The starting design is a 64-residue minibinder that rests its third and fourth helices and nearby loops against an archaeal dihydroneopterin aldolase.

Target sequence: MTKDPTRAHFAGTDRDRAAFEAGIKLGSILHQFVGAPLTADTAGALERAIEAGTRVQPLVEAVRVRIDRGRLRTRGPYAYATVSEDLLDAEVTVRVGRARAVGVLRYVAELDYPLMYLKDITGGPAKD

Starting binder: RREFYRRVLAYLREGPGDADALIRFLERYFPPYFFPAAKEYFRLLMRQYPPEEVARMITGFLMR

Predicted structure:
């Protein structure tokens, strides 16, 4: 496969890279979209925009983004909110060769923290 | 920051009144994958709020 000119730069296995790329995609979603203007009416369009923009990135097989409408905190005379770390719930599936990693960004209330973690990692060759 | 706000406001007032012109302008400041997909989102903002407020929203989002 010659469509990934960056492959030679990566040490490790396809599974290692799938895990790494899943983390990068989750970090990108969080970093790029915190601060975006948000209302109940625009949340759906924003979810779709984030999903579409992420889906076209290299190695991405699937993405789902939900924004928690129940915790919107509107401000100012026009009554809109902004995306914050605790509103985003995202799941990204990355495939590298036969390896697949599912990464999750999720606010965990018990931790008061927007946790990024691998939900699943499968496939790919064993390292010699 | 004030210069970016003024440029966004000018596009909102003088442009064809659609998200495509705004998106082409904003691509200079943001990865291109997001902005073509964001047409509906920006259209909704532009319909619901006056140009000055949309410019403040976009500036706060992108120049934070």
């Amino acid at each position: 496969m010659t469509k990934d000119p960056t492959r030679a730069h990566f040490a490790g296995t396809d599974r290692d890279r799938a895990a790494f790329e899943a983390g990068i995609k989750l970090g990108s979603i969080l970093h790029q979209f915190v601060g975006a203007p948000l209302t109940a009416d625009t949340a759906g369009a924003l979810e779709r925009a984030i999903e579409a923009g992420t889906r076209v990135q290299p190695l991405v097989e699937a993405v789902r983004v939900r924004i928690d409408r129940g915790r919107l905190r509107t401000r100012g005379p026009y009554a809109y909110a902004t995306v914050s770390e605790d509103l985003l719930d995202a799941e990204v599936t990355v495939r590298v060769g036969r390896a697949r990693a599912v990464g999750v960004l999720r606010y965990v209330a018990e931790l008061d923290y927007p946790l990024m973690y691998l939900k699943d990692i499968t496939g790919g060759p064993a390292k010699d | 920051r004030r210069e970016f706000y003024r440029r966004v406001l000018a596009y909102l007032r003088e442009g064809p009144g659609d998200a495509d012109a705004l998106i082409r302008f904003l691509e200079r400041y943001f990865p291109p994958y997001f902005f073509p997909a964001a047409k509906e989102y920006f259209r909704l903002l532009m319909r619901q709020y006056p140009p000055e407020e949309v410019a403040r929203m976009i500036t706060g989002f992108l120049m934070r």

On helix 4, binder F61 lies against target Q32, F33 and the strand from G35 to P37, while binder M57 meets target P37 and Y80. On helix 3, binder Y41 hydrogen-bonds to the backbone of target P37 and touches target T42, A45 and L46. Every structure and binding effect described here is a computational prediction, not a measurement. Substitutions are always in the binder, and each candidate is built from and compared with the current lead, initially the starting design.

Q: What happens with Q to Y at position 48 and F to R at position 61?

A: The pair is predicted to destabilize the complex greatly, and no reliable pose emerges. Binder Q48 only grazes target D41 and T42, so the likelier cause is putting a charge in the largely nonpolar site of binder F61.

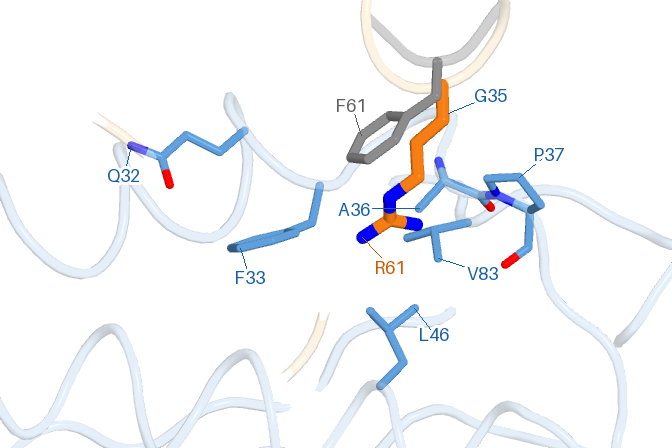
F to R at position 61 near target F33 and P37, with the old side chain gray, the new orange and target residues blue. Here and below, any dashes link polar atoms that lie close in one sampled model; the text goes by what most predictions agree on, which may be fewer bonds.

Q: What about F to H at position 30, F to A at position 34 and F to E at position 61?

A: This candidate comes out far behind in the prediction, with no dependable placement. Three phenylalanines near target Q32 and F33 go at once, probably removing too much hydrophobic surface.

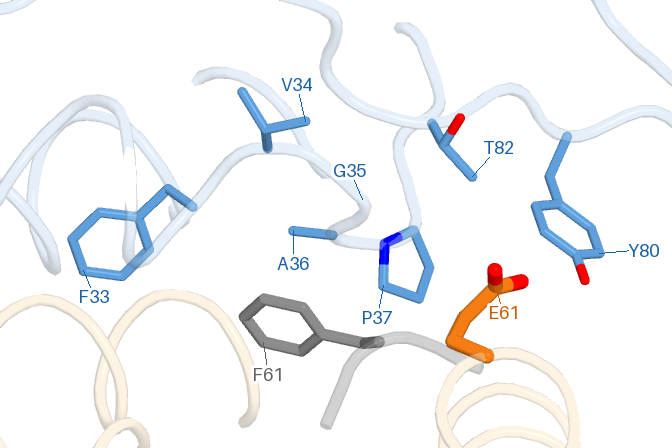
F to E at position 61, beside target F33 through P37.

Q: How do Y to Q at position 33, E to W at position 40 and Q to D at position 48 fare?

A: They are predicted to be very damaging, leaving the pose uncertain. The binder loses the ring that touches target Q57, and its new aspartate may repel target D41.

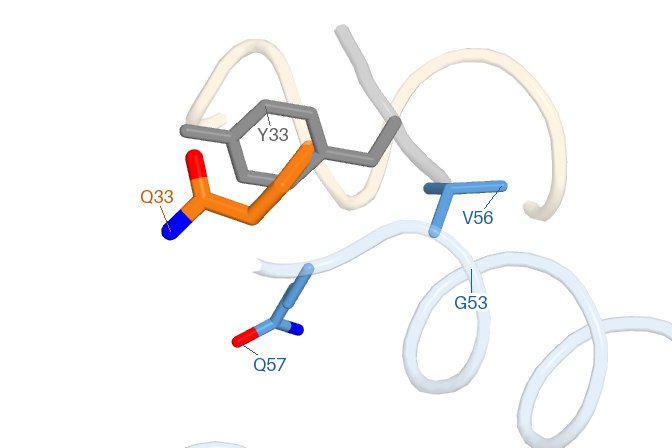
Y to Q at position 33, with target G53, V56 and Q57.

Q: What follows from Y to F at position 49 and F to W at position 61?

A: The pair is predicted to stabilize the complex and is carried forward. Binder W61 keeps the packing against target F33 and the strand, and its indole, which has an NH that phenylalanine lacks, hydrogen-bonds to the backbone of target Q32. The ring at position 49 trades target Y78 for T39 and Y80, and binder Q48 gains a hydrogen bond to target T39. Either substitution could supply the benefit.

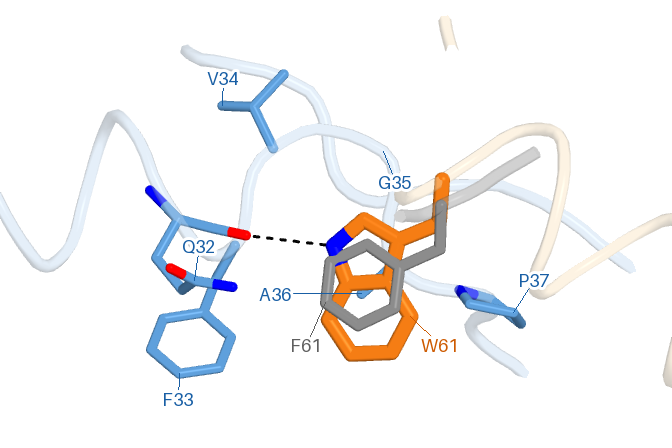
F to W at position 61, beside target Q32 through P37.

Q: What do L to H at position 44, M to V at position 57 and L to F at position 62 do?

A: The result is far inferior by the score, and the binder shifts. Its H44 reaches target D41 as well as T42, but its shorter V57 loses target Y80 and its F62 finds no lasting partner. Poorer packing along helix 4 may contribute.

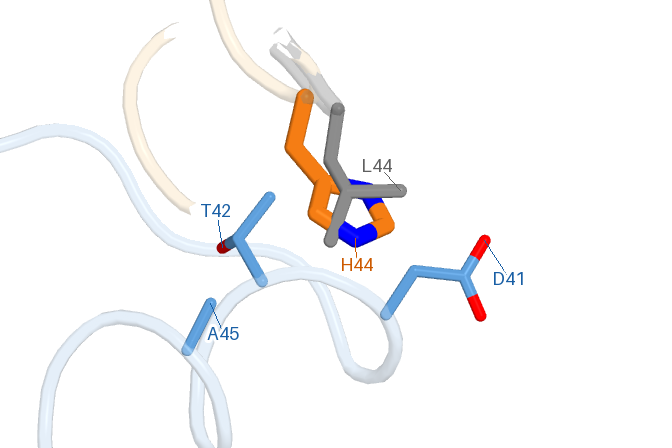
L to H at position 44, with target D41, T42 and A45.

Q: And L to K at position 45 with F to M at position 49?

A: These are predicted to be severely damaging, and no pose can be trusted. In the current lead, binder L45 covers target P37 and binder F49 meets target T39 and Y80. A charge and a flexible chain plausibly serve these spots poorly.

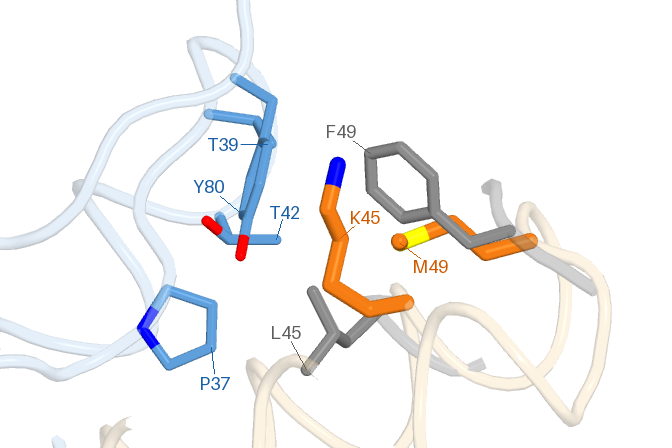
L to K at position 45 and F to M at position 49, near target P37 and Y80.

Q: What comes of G to N at position 15, F to N at position 34 and R to Q at position 64?

A: This candidate comes out ahead in the prediction and becomes the current lead. Binder N34 touches target G53 in place of F33 and A49, binder Q64 keeps the hydrogen bond to the backbone of target V34, and binder N15 makes no stable contact. Binder F49 also picks up target Y78, but the contacts single out no cause.

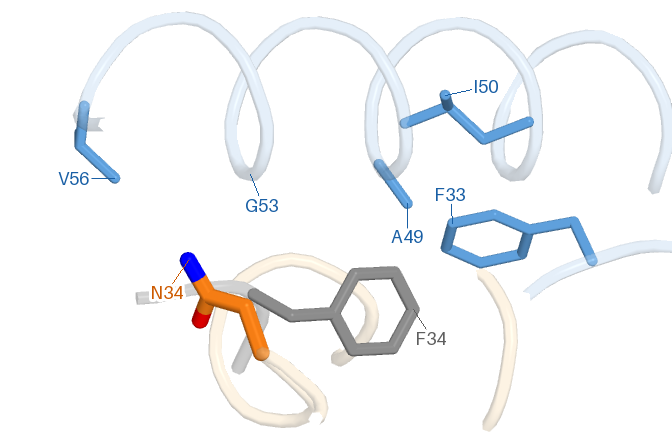
F to N at position 34, with target F33, A49 and G53.

Q: How about N to I at position 34, L to R at position 45 and Q to N at position 64?

A: They are predicted to destabilize the complex sharply, with no credible pose. Like the earlier lysine, arginine at position 45 brings a charge toward target P37, a possible shared cause, though neither is tested alone.

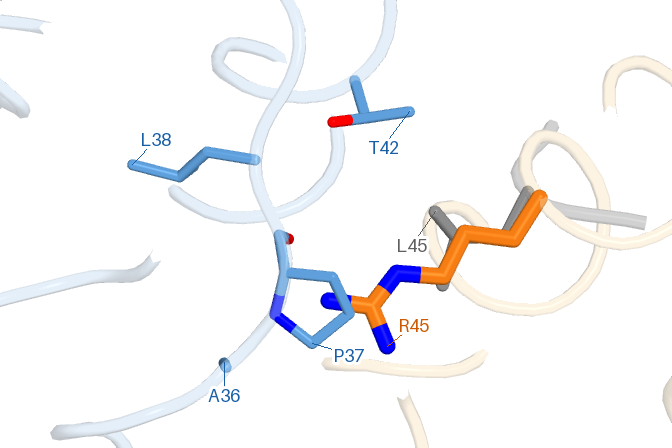
L to R at position 45, near target P37 and T42.

Q: What is the effect of P to L at position 50 and Q to I at position 64?

A: The candidate is inferior by the score. Binder L50 gives up proline's contact with target Y78, as do binder F49 and E53 with theirs. Binder I64, with its nonpolar side chain, loses the hydrogen bond to target V34.

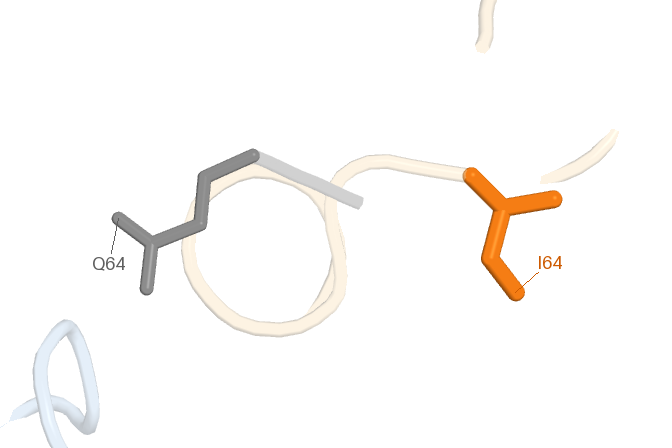
Q to I at position 64 of the binder.

Q: Where do A to G at position 38, Q to N at position 48 and E to M at position 53 leave the design?

A: It falls far behind in the prediction. The shorter binder N48 loses the hydrogen bond to target T39, and binder M53 still touches target Y78 and Y80 but no longer hydrogen-bonds to the latter. Glycine may also loosen helix 3.

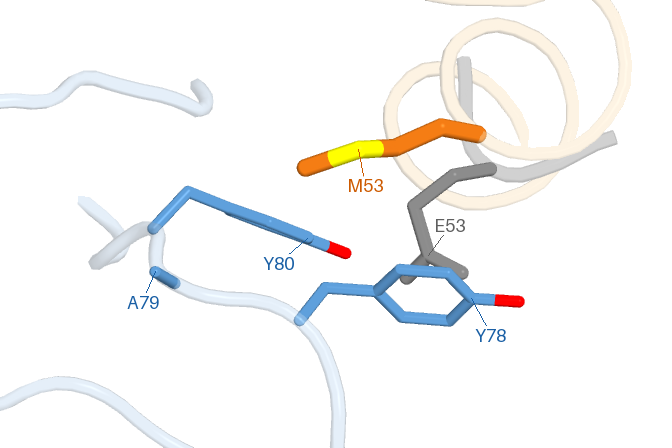
E to M at position 53, beside target Y78, A79 and Y80.

Q: What happens with Y to L at position 33 and P to F at position 50?

A: The pair is predicted to be highly damaging, and the binder's placement is unresolved. Its Y33 and P50 rest on target Q32 and Y78 respectively in the current lead, so two loop contacts may be disturbed together.

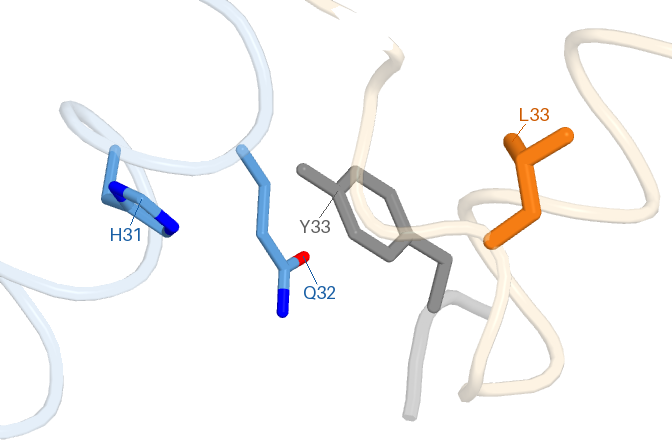
Y to L at position 33, near target H31 and Q32.

Q: How do E to D at position 40 and L to P at position 44 compare?

A: They come out behind in the prediction. Binder D40 only brushes target A45, where glutamate packs. Binder P44 still meets target T42, but proline may distort helix 3, consistent with binder Q48 losing its hydrogen bond to target T39.

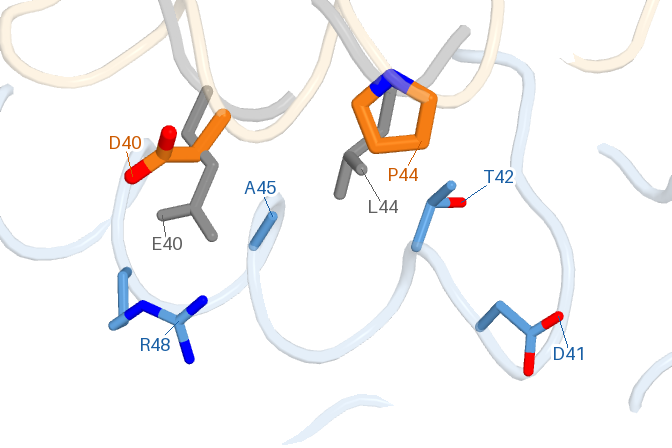
E to D at position 40 and L to P at position 44, with target T42 and A45.

Q: What about P to R at position 50 and W to F at position 61?

A: This candidate is far inferior by the score and lacks a reliable pose. Phenylalanine cannot make tryptophan's hydrogen bond to target Q32, yet it fits in the starting design, so replacing the proline beside target Y78 may matter too.

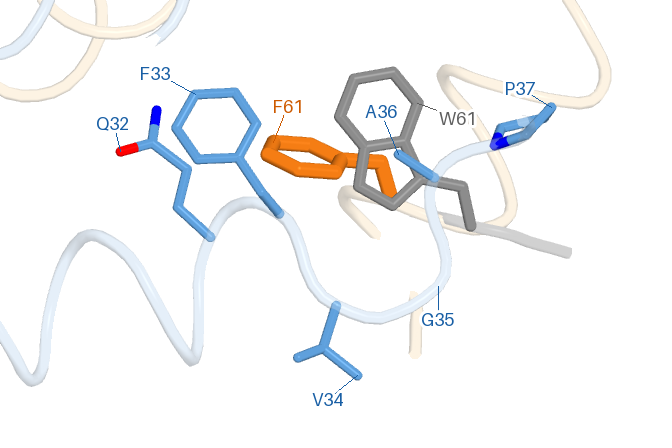
W to F at position 61, beside target Q32 through P37.

Q: What do A to L at position 37, F to V at position 49 and Q to M at position 64 bring?

A: They are predicted to destabilize the complex strongly. Binder L37 keeps alanine's contact with target A52, but binder V49 reaches none of target T39, Y78 and Y80, and binder M64 drops the hydrogen bond to target V34. Those losses are plausible causes.

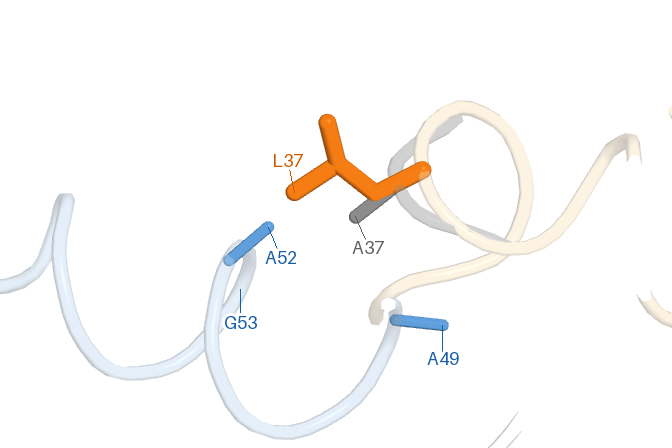
A to L at position 37, with target A49, A52 and G53.

Q: And Q to N at position 48 with W to I at position 61?

A: The prediction puts this pair far behind. Of tryptophan's partners, binder I61 retains only target F33, while binder N48 touches target T42 instead of bonding to T39. The binder moves, and its Y41 loses the hydrogen bond to target P37, suggesting that the large ring helps hold the pose.

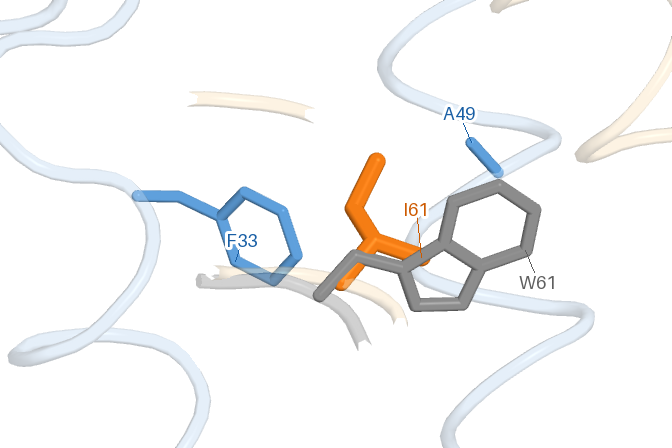
W to I at position 61, with target F33 and A49.

Q: What follows from P to G at position 32 and R to E at position 43?

A: The pair is predicted to be advantageous and joins the current lead. Position 32 skims target Q32 before and after, position 43 has no lasting target contact, and binder E53 loses some packing against target Y80. The contacts do not explain the gain.

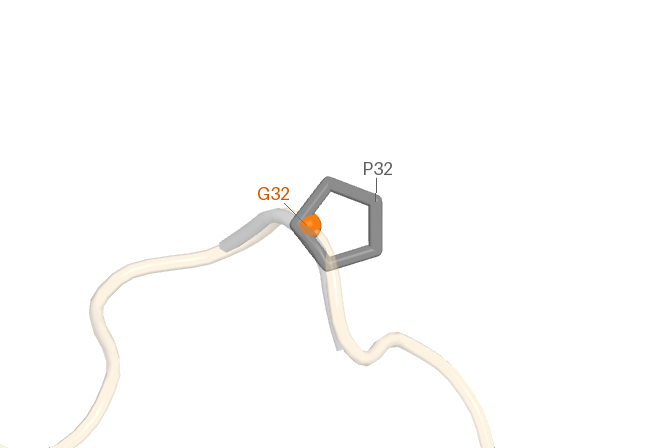
P to G at position 32 of the binder.

Q: How do M to F at position 57 and W to D at position 61 fare?

A: They are far inferior by the score. Binder F57 leaves target Y80 and takes over much of tryptophan's patch, while binder D61 makes only glancing contacts and lacks the hydrogen bond to target Q32. A neighboring ring apparently cannot compensate.

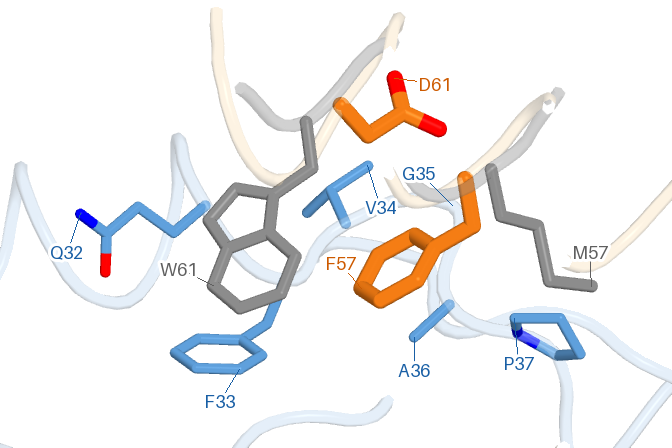
M to F at position 57 and W to D at position 61, beside target Q32 through P37.

Q: What comes of Y to H at position 41, L to H at position 44 and Q to R at position 48?

A: The set is predicted to be very damaging. All three positions keep their partners, and binder R48 even adds a salt bridge to target D41, although binder L45 leaves target P37. The contacts explain little, but histidines may be too polar for this helix face.

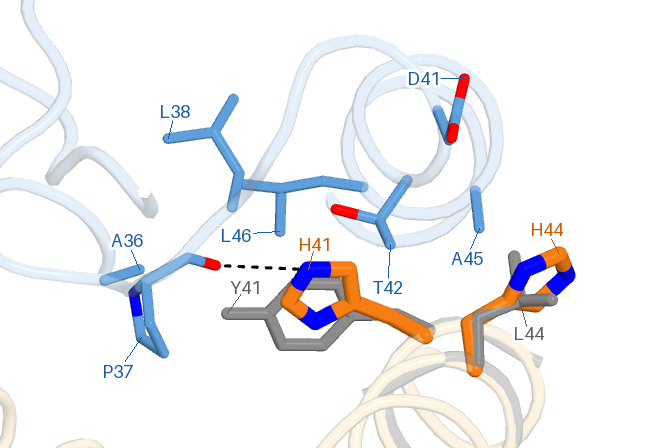
Y to H at position 41 and L to H at position 44, near target P37, T42 and L46.

The best design overall comes out far ahead of the start in the prediction, with a confidently modelled interface. It carries N15, G32, N34, E43, F49, W61 and Q64.

Final binder: RREFYRRVLAYLRENPGDADALIRFLERYFPGYNFPAAKEYFELLMRQFPPEEVARMITGWLMQ

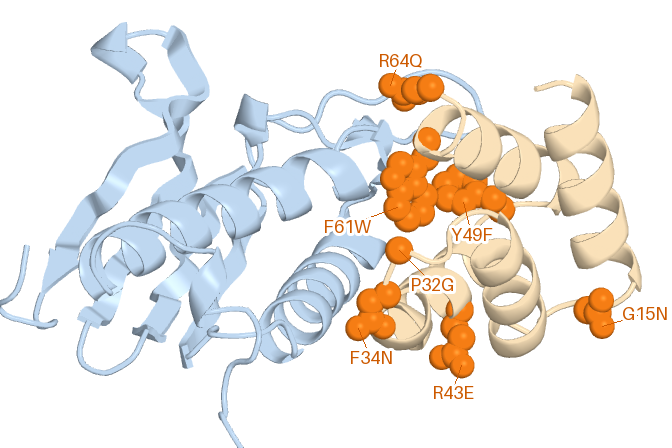
The final complex, with the target pale blue, the binder pale orange and side chains that differ from the start as orange spheres.

The predictions favor a binder that covers the target's F33 to P37 stretch with hydrophobic side chains while hydrogen-bonding to nearby backbone. Binder W61 and Y41 do both, supported by nonpolar L44, L45 and M57. Toward target Y78 and Y80, the favored binder has an aromatic ring at position 49, proline at 50 and a hydrogen-bonding glutamate at 53. Glutamine at position 48 is long enough to bond to target T39, and glutamate at 40 pairs with target R48.

Because the substitutions come in groups, these individual preferences are inferences. The predictions argue against charges at binder positions 45 and 61, smaller side chains at 49, 57 and 61, and proline or glycine within helix 3.